# Changing a nanobody's loops against a VOC domain protein

The starting design is a 117-residue nanobody set against a VOC domain-containing protein from Pseudomonadota. Every structure and outcome here comes from prediction, and nothing has been measured in a lab.

Target: MKIDYIEFSSPELAATKDFFAQAFGWTFNDYGPEYQELADAGVSGGIASGPLAPPLVILKTDDLEAALEKIRAAGAEITKTIFDFPGGRRFEFREPGGTEMAVWSER

Starting binder: QVQLAESGGGLVQPGGSLRLSCSASGGDETLRIEGWYRQAPGKQRELVASIALMRENGTNYADSVKGRFTISRDNVEKRVYLEMNNLKPEDTAVYYCNARHGSTEYWGQGTQVTVSS

Predicted structure:
Amino acid sequence: MKIDYIEFSSPELAATKDFFAQAFGWTFNDYGPEYQELADAGVSGGIASGPLAPPLVILKTDDLEAALEKIRAAGAEITKTIFDFPGGRRFEFREPGGTEMAVWSER
Amino acid sequence: QVQLAESGGGLVQPGGSLRLSCSASGGDETLRIEGWYRQAPGKQRELVASIALMRENGTNYADSVKGRFTISRDNVEKRVYLEMNNLKPEDTAVYYCNARHGSTEYWGQGTQVTVSS
Repeated sequence: MKIDYIEFSSPELAATKDFFAQAFGWTFNDYGPEYQELADAGVSGGIASGPLAPPLVILKTDDLEAALEKIRAAGAEITKTIFDFPGGRRFEFREPGGTEMAVWSER
Repeated sequence: QVQLAESGGGLVQPGGSLRLSCSASGGDETLRIEGWYRQAPGKQRELVASIALMRENGTNYADSVKGRFTISRDNVEKRVYLEMNNLKPEDTAVYYCNARHGSTEYWGQGTQVTVSS
């Protein structure tokens, strides 16, 4: 499992997007006032409108159920159970040190 | 090496329908087909539709095609489709899909769509 996607949470999405575009030259695919997808930033990612939070690091797996069980067995708390989205499925967890992360799969 | 293949173009009368398909070969699991663009003769390439990876209901359409075109993704076949309904002469263009693999953007060779009476 490797880092595959980074999701930012910003209470001022437009300001965050503008800063990334001006400072770094990043470009975006527009999905309305609540979501912007990173198009040219070196890694896949998005900016979600929401409360200030650390960036969500999202890992990729070929077997989401196996990854969930492995992560739970390693001592993590599953904070959001498997849910669907157009690109696949995802779950979220908190590791014993307190870092929140996610895992996704195309299936 | 990454190759994108568009299919489904053709000649159709106004009001007709076509379904475009985009597939990719030669990439790894990080290759992502992002959407469809079109280019009419003498004009710049423009976005037609795009589909987000991680957002439920994450689709974006050019105003000129809203309500007539639908983008969708098949995660099993790793294909992206553009269903085009109620086609108009103004939709005549070469349609390209695009994808990203790491920091590199890829384009297909295009499929011609011609709408004429």

Numbering runs sequentially along each chain, without an antibody scheme. The binder's CDR2 loop lies across the target's strands, touching Tyr5, Tyr31, Tyr35 and Trp104, and reaches the target's loop around Pro86. In CDR1, Arg32 pairs with the target's Asp4, while CDR3 meets the target's Ala39. Each mutant is built on the running best and compared with it.

## T30R, L53I and R100I

The binder's Thr30 grazes the target's Asp4, and its Arg100 hydrogen-bonds to the backbone of target Ala39. Its Leu53 rests on the target's Tyr5 and Trp104 and bonds through its backbone to Glu37 and Gly87.

In this binder, the three changes reduce predicted binding. Ile53 loses the Gly87 bond, while Arg30 and Ile100 only skim the target. The missing hydrogen bonds may account for the drop.

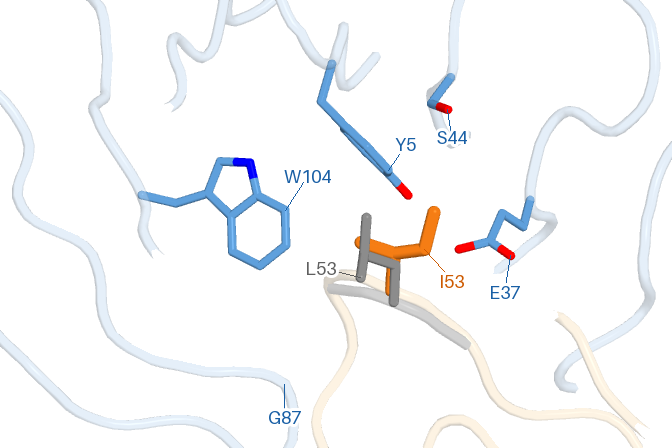
L53I near target Tyr5, Glu37, Gly87 and Trp104, with the old side chain gray, the new one orange and target residues blue. Only one of the repeated predictions is pictured each time, with dashes for its possible hydrogen bonds; the text goes by what most predictions agree on, which may be fewer bonds.

## I33Y, A52Y and S103K

The binder's Ile33 and Ser103 have no lasting contacts, and its Ala52 sits against the target's Tyr31.

On the matter of these changes, predicted binding improves, and this mutant becomes the running best. The binder shifts its pose. Its Tyr33 meets target Tyr31, and its Tyr52 lies against target Tyr31, Tyr35 and Glu37 while hydrogen-bonding to Tyr5. Its Lys103 forms a salt bridge with target Asp40. Tyrosine offers both a ring and a hydroxyl, which plausibly suits this aromatic, partly polar surface, though the three changes share the credit.

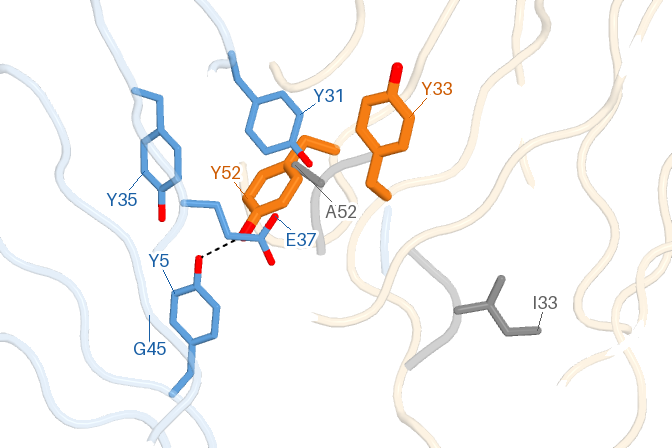
A52Y and I33Y beside target Tyr5, Tyr31, Tyr35 and Glu37.

## R32I, Y33H and Y52K

The binder's Arg32 engages the target's Asp4, Tyr5 and Ser44, while its Tyr33 and Tyr52 lie against the target's tyrosine patch.

With these changes in place, predicted binding is far weaker than for the running best. No reliable pose emerges. Giving up a salt bridge and both tyrosines probably removes too much support.

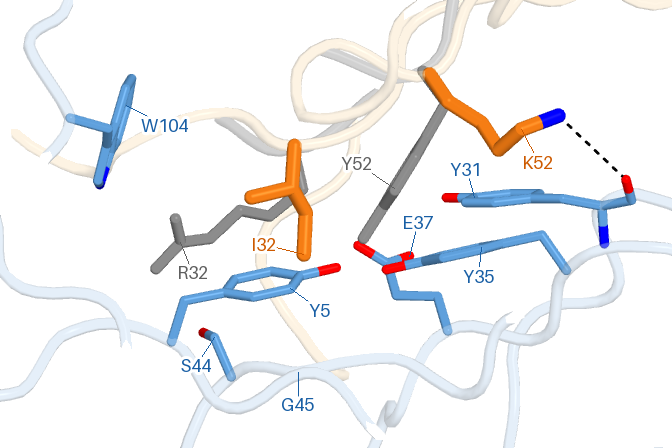
Y52K and R32I among target Tyr5, Tyr31, Tyr35, Glu37 and Ser44.

## L53E

The binder's Leu53 now rests on the target's Pro86 and Gly87, bonding backbone to backbone with the latter.

L53E appears to impair predicted binding severely, leaving the binder's placement uncertain. A carboxylate pressed against proline and glycine would likely lose water without gaining a charged partner.

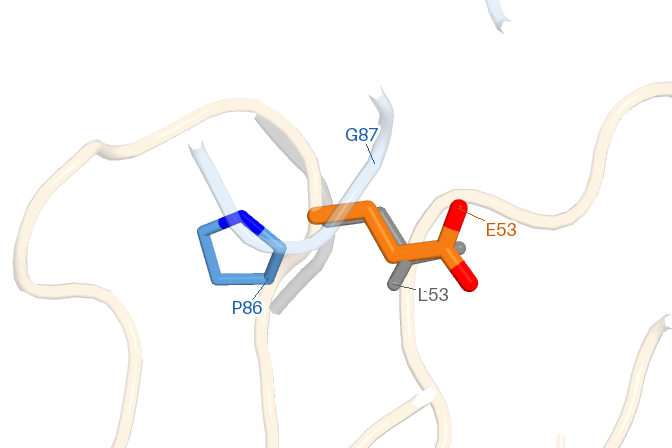
L53E next to target Pro86 and Gly87.

## Y33I, E56W and G102N

The binder's Tyr33 touches target Tyr31, its Glu56 pairs with target Lys80 and leans on Phe83, and its Gly102 makes a backbone bond to target Asn29.

In summary, these changes send predicted binding sharply downward. Without a dependable pose, the lost ring, the lost charge pair and the added bulk all remain suspects.

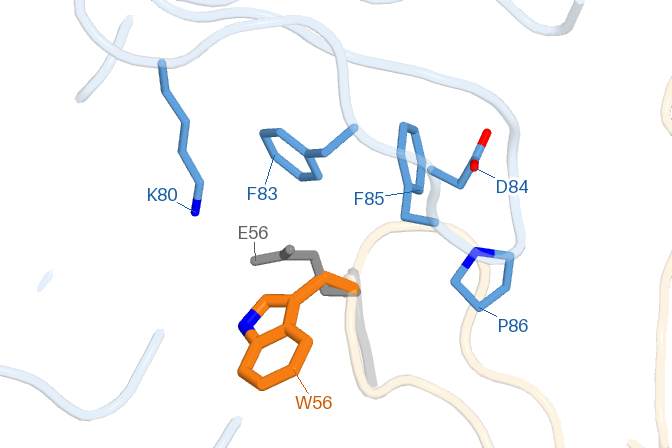
E56W near target Lys80, Phe83 and Pro86.

## Y33W

The binder's Tyr33 has the target's Tyr31 as its partner.

In this binder, Y33W lowers predicted binding. Tryptophan touches the same residue, so the contacts do not explain the decline.

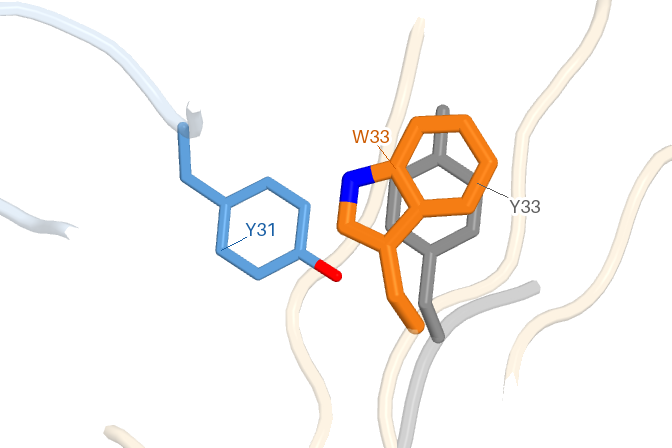
Y33W beside target Tyr31.

## M54T

The binder's Met54 nestles against the target's Tyr5 and Trp104.

With M54T, predicted binding suffers greatly. Threonine only brushes the target's Tyr5 and Phe85 and loses Trp104. Methionine's long, flexible, nonpolar chain probably fits between these rings in a way that a short, branched one cannot.

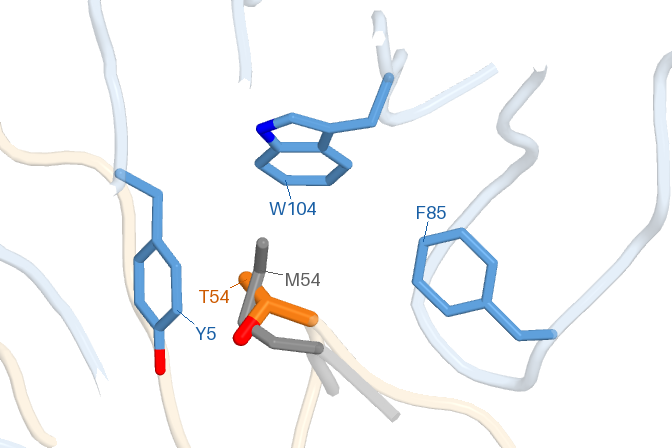
M54T among target Tyr5, Phe85 and Trp104.

## R32M, Y33R and Y52H

The binder's Arg32 holds the target's Asp4, its Tyr33 meets target Tyr31, and its Tyr52 spans the tyrosine patch.

With this trio in place, predicted binding is much weaker than for the running best. Arg33 and His52 keep similar neighbors, but Met32 retains only the target's Tyr5. The broken Asp4 salt bridge is one plausible cause.

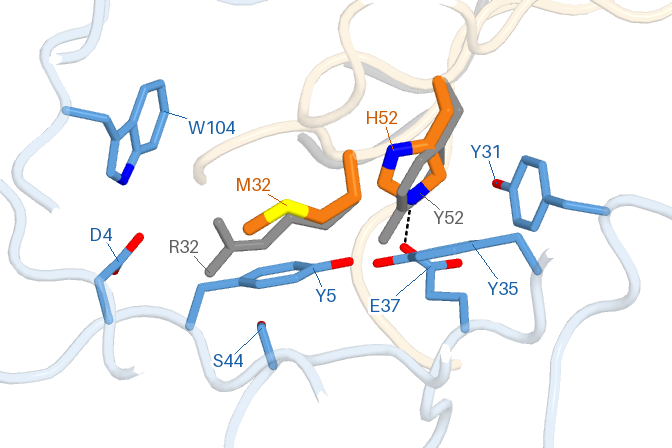
Y52H and R32M near target Asp4, Tyr5, Tyr31, Tyr35 and Glu37.

## M54Y, R55V and K103H

The binder's Met54 touches target Tyr5 and Trp104, its Arg55 lies along target Tyr35, and its Lys103 pairs with target Asp40.

These changes appear to impair predicted binding badly, and no trustworthy pose results. A rigid ring may fit poorly where methionine bends, and two positive charges also disappear from an acidic neighborhood.

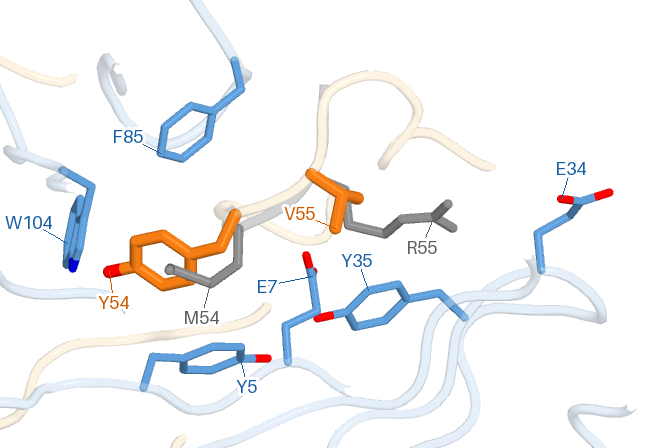
M54Y and R55V near target Tyr5, Glu7, Tyr35 and Trp104.

## I51R, E56D and G102I

The binder's Ile51 rests on target Pro86, its Glu56 reaches target Lys80 and Phe83, and its Gly102 bonds to target Asn29.

The predicted direction for binding is downward. Arg51 keeps the Pro86 contact, and Ile102 keeps its bond while adding target Ala39. Asp56, perhaps too short, no longer reaches Lys80 or Phe83, which may outweigh a new salt bridge between binder Arg55 and target Glu7.

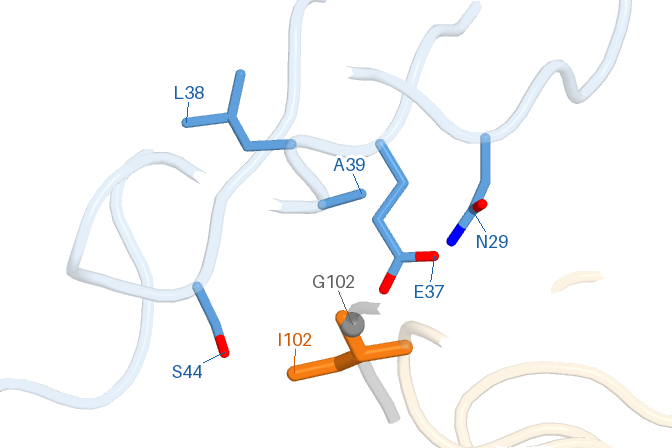
G102I near target Asn29, Glu37 and Ala39.

## T30D, M54A and R55M

The binder's Thr30 hydrogen-bonds to target Lys60 and shares target Trp104 with Met54, while its Arg55 lies on target Tyr35.

In this binder, the changes greatly reduce predicted binding, and the pose cannot be trusted. Alanine probably leaves a gap beside the aromatic rings, though the other changes may contribute.

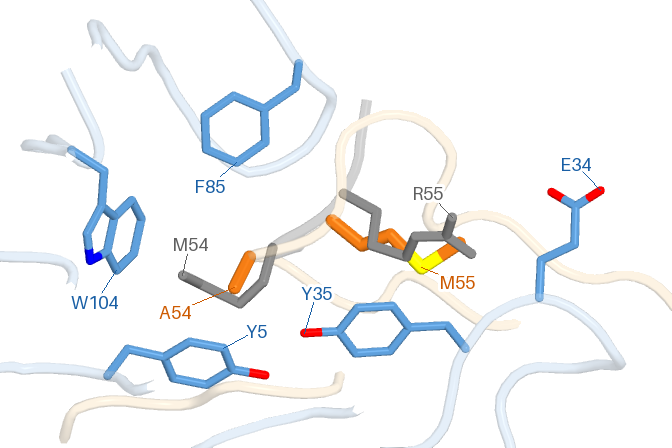
M54A and R55M near target Tyr5, Tyr35 and Trp104.

## R32K, Y33R and G102S

The binder's Arg32 contacts target Asp4, Tyr5 and Ser44, its Tyr33 touches target Tyr31, and its Gly102 bonds to target Asn29.

For this mutant, predicted binding suffers. Lys32 preserves only the Asp4 salt bridge, Arg33 stays on Tyr31, and Ser102 loses contact. Charge alone may not replace arginine's broad, hydrogen-bonding tip.

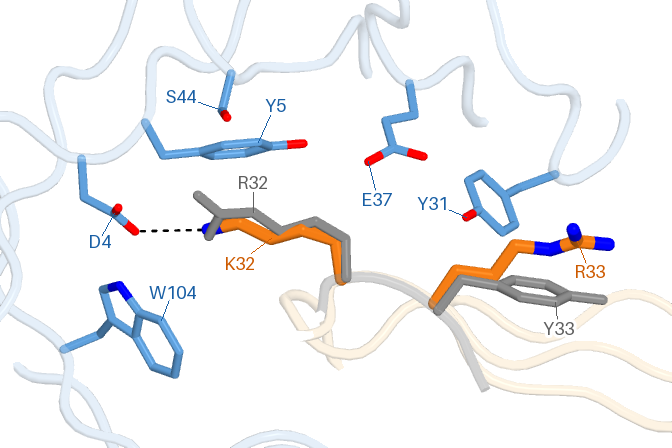
R32K and Y33R near target Asp4, Tyr5, Tyr31 and Ser44.

## T30H, Y52N and L53Y

The binder's Thr30 meets target Lys60 and Trp104, its Tyr52 covers the tyrosine patch, and its Leu53 sits on target Pro86 and Gly87.

With these changes in place, predicted binding falls far below the running best, with no credible pose. Asparagine probably covers too little of the patch, and the new rings may crowd their sites.

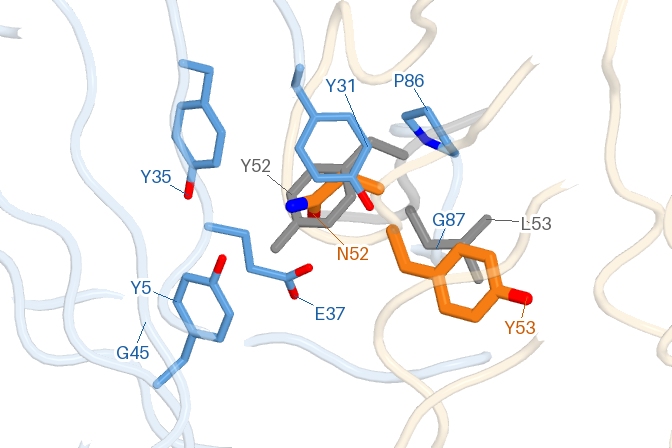
Y52N and L53Y near target Tyr5, Tyr31, Tyr35, Pro86 and Gly87.

## G58L

The binder's Gly58 makes only glancing contact with the target's Pro86.

G58L appears to improve predicted binding, giving a new running best. Leucine settles against the target's Tyr31, Glu34 and Tyr35, likely covering surface that glycine leaves bare. Elsewhere, binder Arg55 pairs with target Glu7, and the framework's Arg73 and Asn75 gain hydrogen bonds to target Pro86 and Asp84, although binder Leu53 loses its packing on that loop.

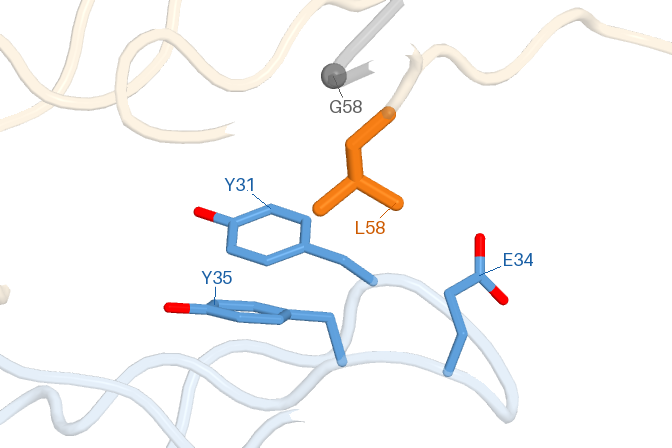
G58L beside target Tyr31, Glu34 and Tyr35.

## T30S, R100K and K103S

The binder's Thr30 touches target Lys60 and Trp104, its Arg100 meets target Asn29 and hydrogen-bonds to Tyr31, and its Lys103 pairs with target Asp40.

Taken together, these changes send predicted binding steeply downward. Ser30 keeps threonine's contacts, but Lys100 loses the Tyr31 bond and Ser103 loses the salt bridge. A looser CDR3 is the likely explanation.

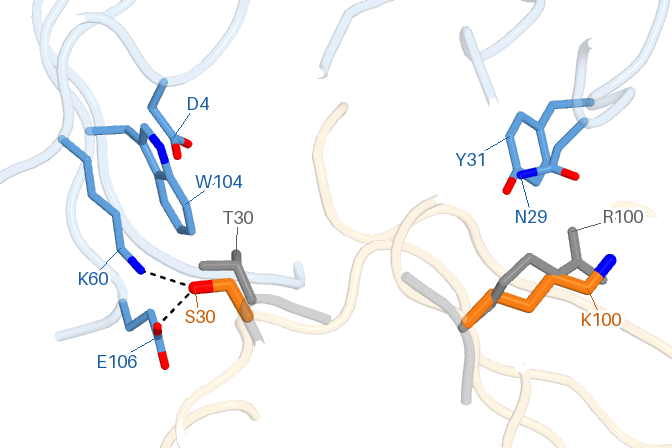
T30S and R100K near target Asn29, Tyr31, Lys60 and Trp104.

## E29G, H101F and T104S

The binder's Glu29 and Thr104 have no persistent contacts, and its His101 just grazes the target's Ser44.

In this binder, the changes boost predicted binding, and all three are carried forward. None of the new residues touches the target steadily, so the effect may come through loop shape. Binder Arg100 gains a salt bridge with target Glu37, and binder Arg32 and Leu53 return to target Tyr5 and Pro86, respectively. Binder Leu58 keeps only target Tyr35.

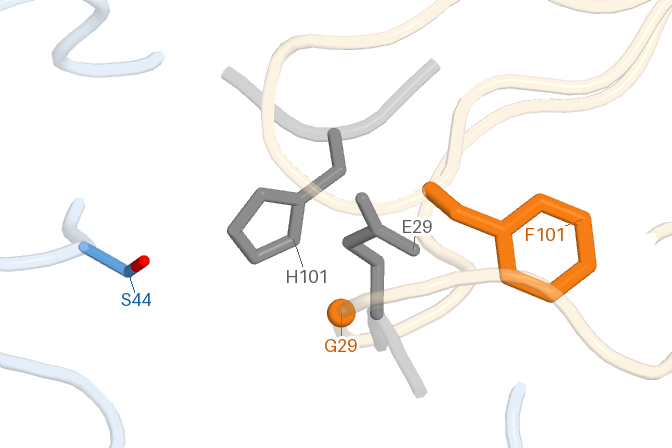
H101F and E29G, shown with target Ser44.

## R32N, Y33F and R100H

The binder's Arg32 and Arg100 pair with the target's Asp4 and Glu37, respectively, and its Tyr33 rests on target Tyr31.

Here, predicted binding suffers heavily. Phe33 keeps its contact and Asn32 hydrogen-bonds to target Glu37, but His100 hardly reaches Tyr31. Both salt bridges are gone, which probably drives the decline.

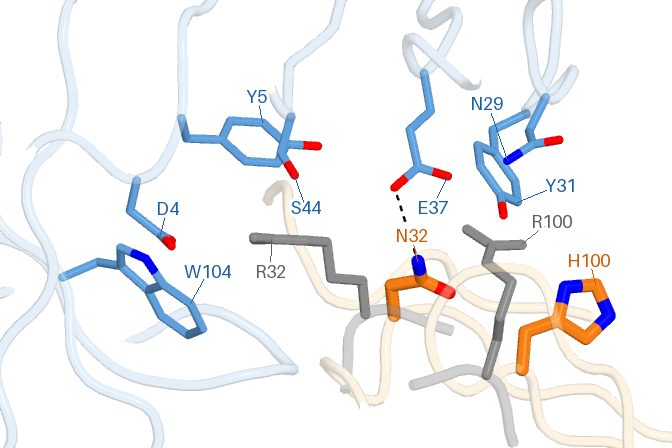
R32N and R100H near target Asp4, Tyr5, Tyr31 and Glu37.

## G29L, T30S and Y52H

The binder's Gly29 makes no steady contact, and its Thr30 meets target Lys60 and Trp104. Its Tyr52 spans the tyrosine patch, hydrogen-bonding to target Tyr5 and Glu37.

With these changes in place, predicted binding is far weaker than for the running best. Leu29 stays clear of the target, Ser30 loses its hold, and His52 drops the Glu37 bond. Serine and histidine each keep more contacts in an earlier mutant, so the combination may matter.

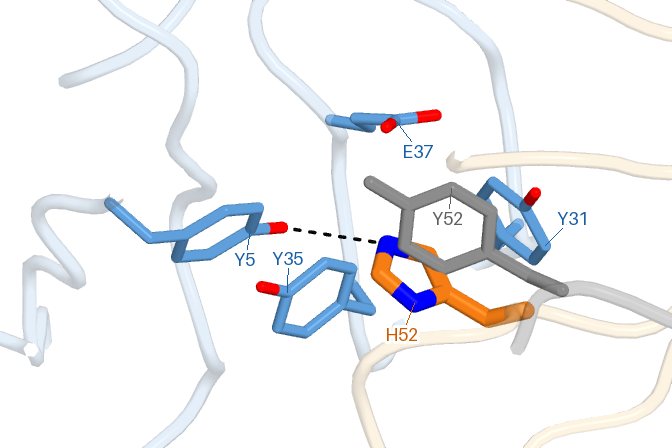
Y52H among target Tyr5, Tyr31, Tyr35 and Glu37.

## The final design

The overall best carries E29G, I33Y, A52Y, G58L, H101F, S103K and T104S. It is predicted to bind far better than the start, with a confidently modelled interface.

Final binder: QVQLAESGGGLVQPGGSLRLSCSASGGDGTLRYEGWYRQAPGKQRELVASIYLMRENLTNYADSVKGRFTISRDNVEKRVYLEMNNLKPEDTAVYYCNARFGKSEYWGQGTQVTVSS

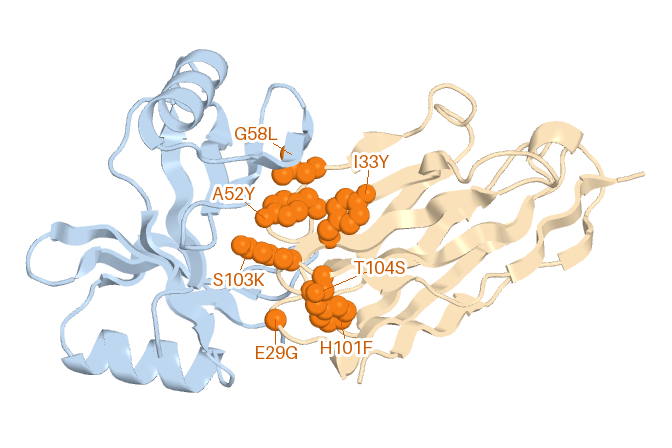
The final complex, with the target pale blue, the binder pale orange and side chains that differ from the start as orange spheres.

## What this target wants

The predictions favor close packing on the target's aromatic strands. Single changes give the clearest evidence: the binder does best with flexible, nonpolar Met54 against target Tyr5 and Trp104, Leu58 against target Tyr35, uncharged Leu53 beside target Pro86, and tyrosine over tryptophan at position 33. Binder Tyr52 covers the middle of the patch, though it only ever changes alongside other residues.

Around that core, the predictions favor long, positive side chains facing the target's acids: binder Arg32 with Asp4, Arg55 with Glu7, Arg100 with Glu37 and Lys103 with Asp40. Binder Thr30 adds a hydrogen bond to target Lys60, and the framework's Arg73 and Asn75 hold the target's Pro86 loop.

They disfavor a negative charge at binder position 53 and a short side chain at 54. Mutants that replace Thr30 or Tyr52, or remove the positive charges, are also predicted to bind less well, as are those that swap Arg32 or Arg100 for lysine, although in each case other changes may share the blame.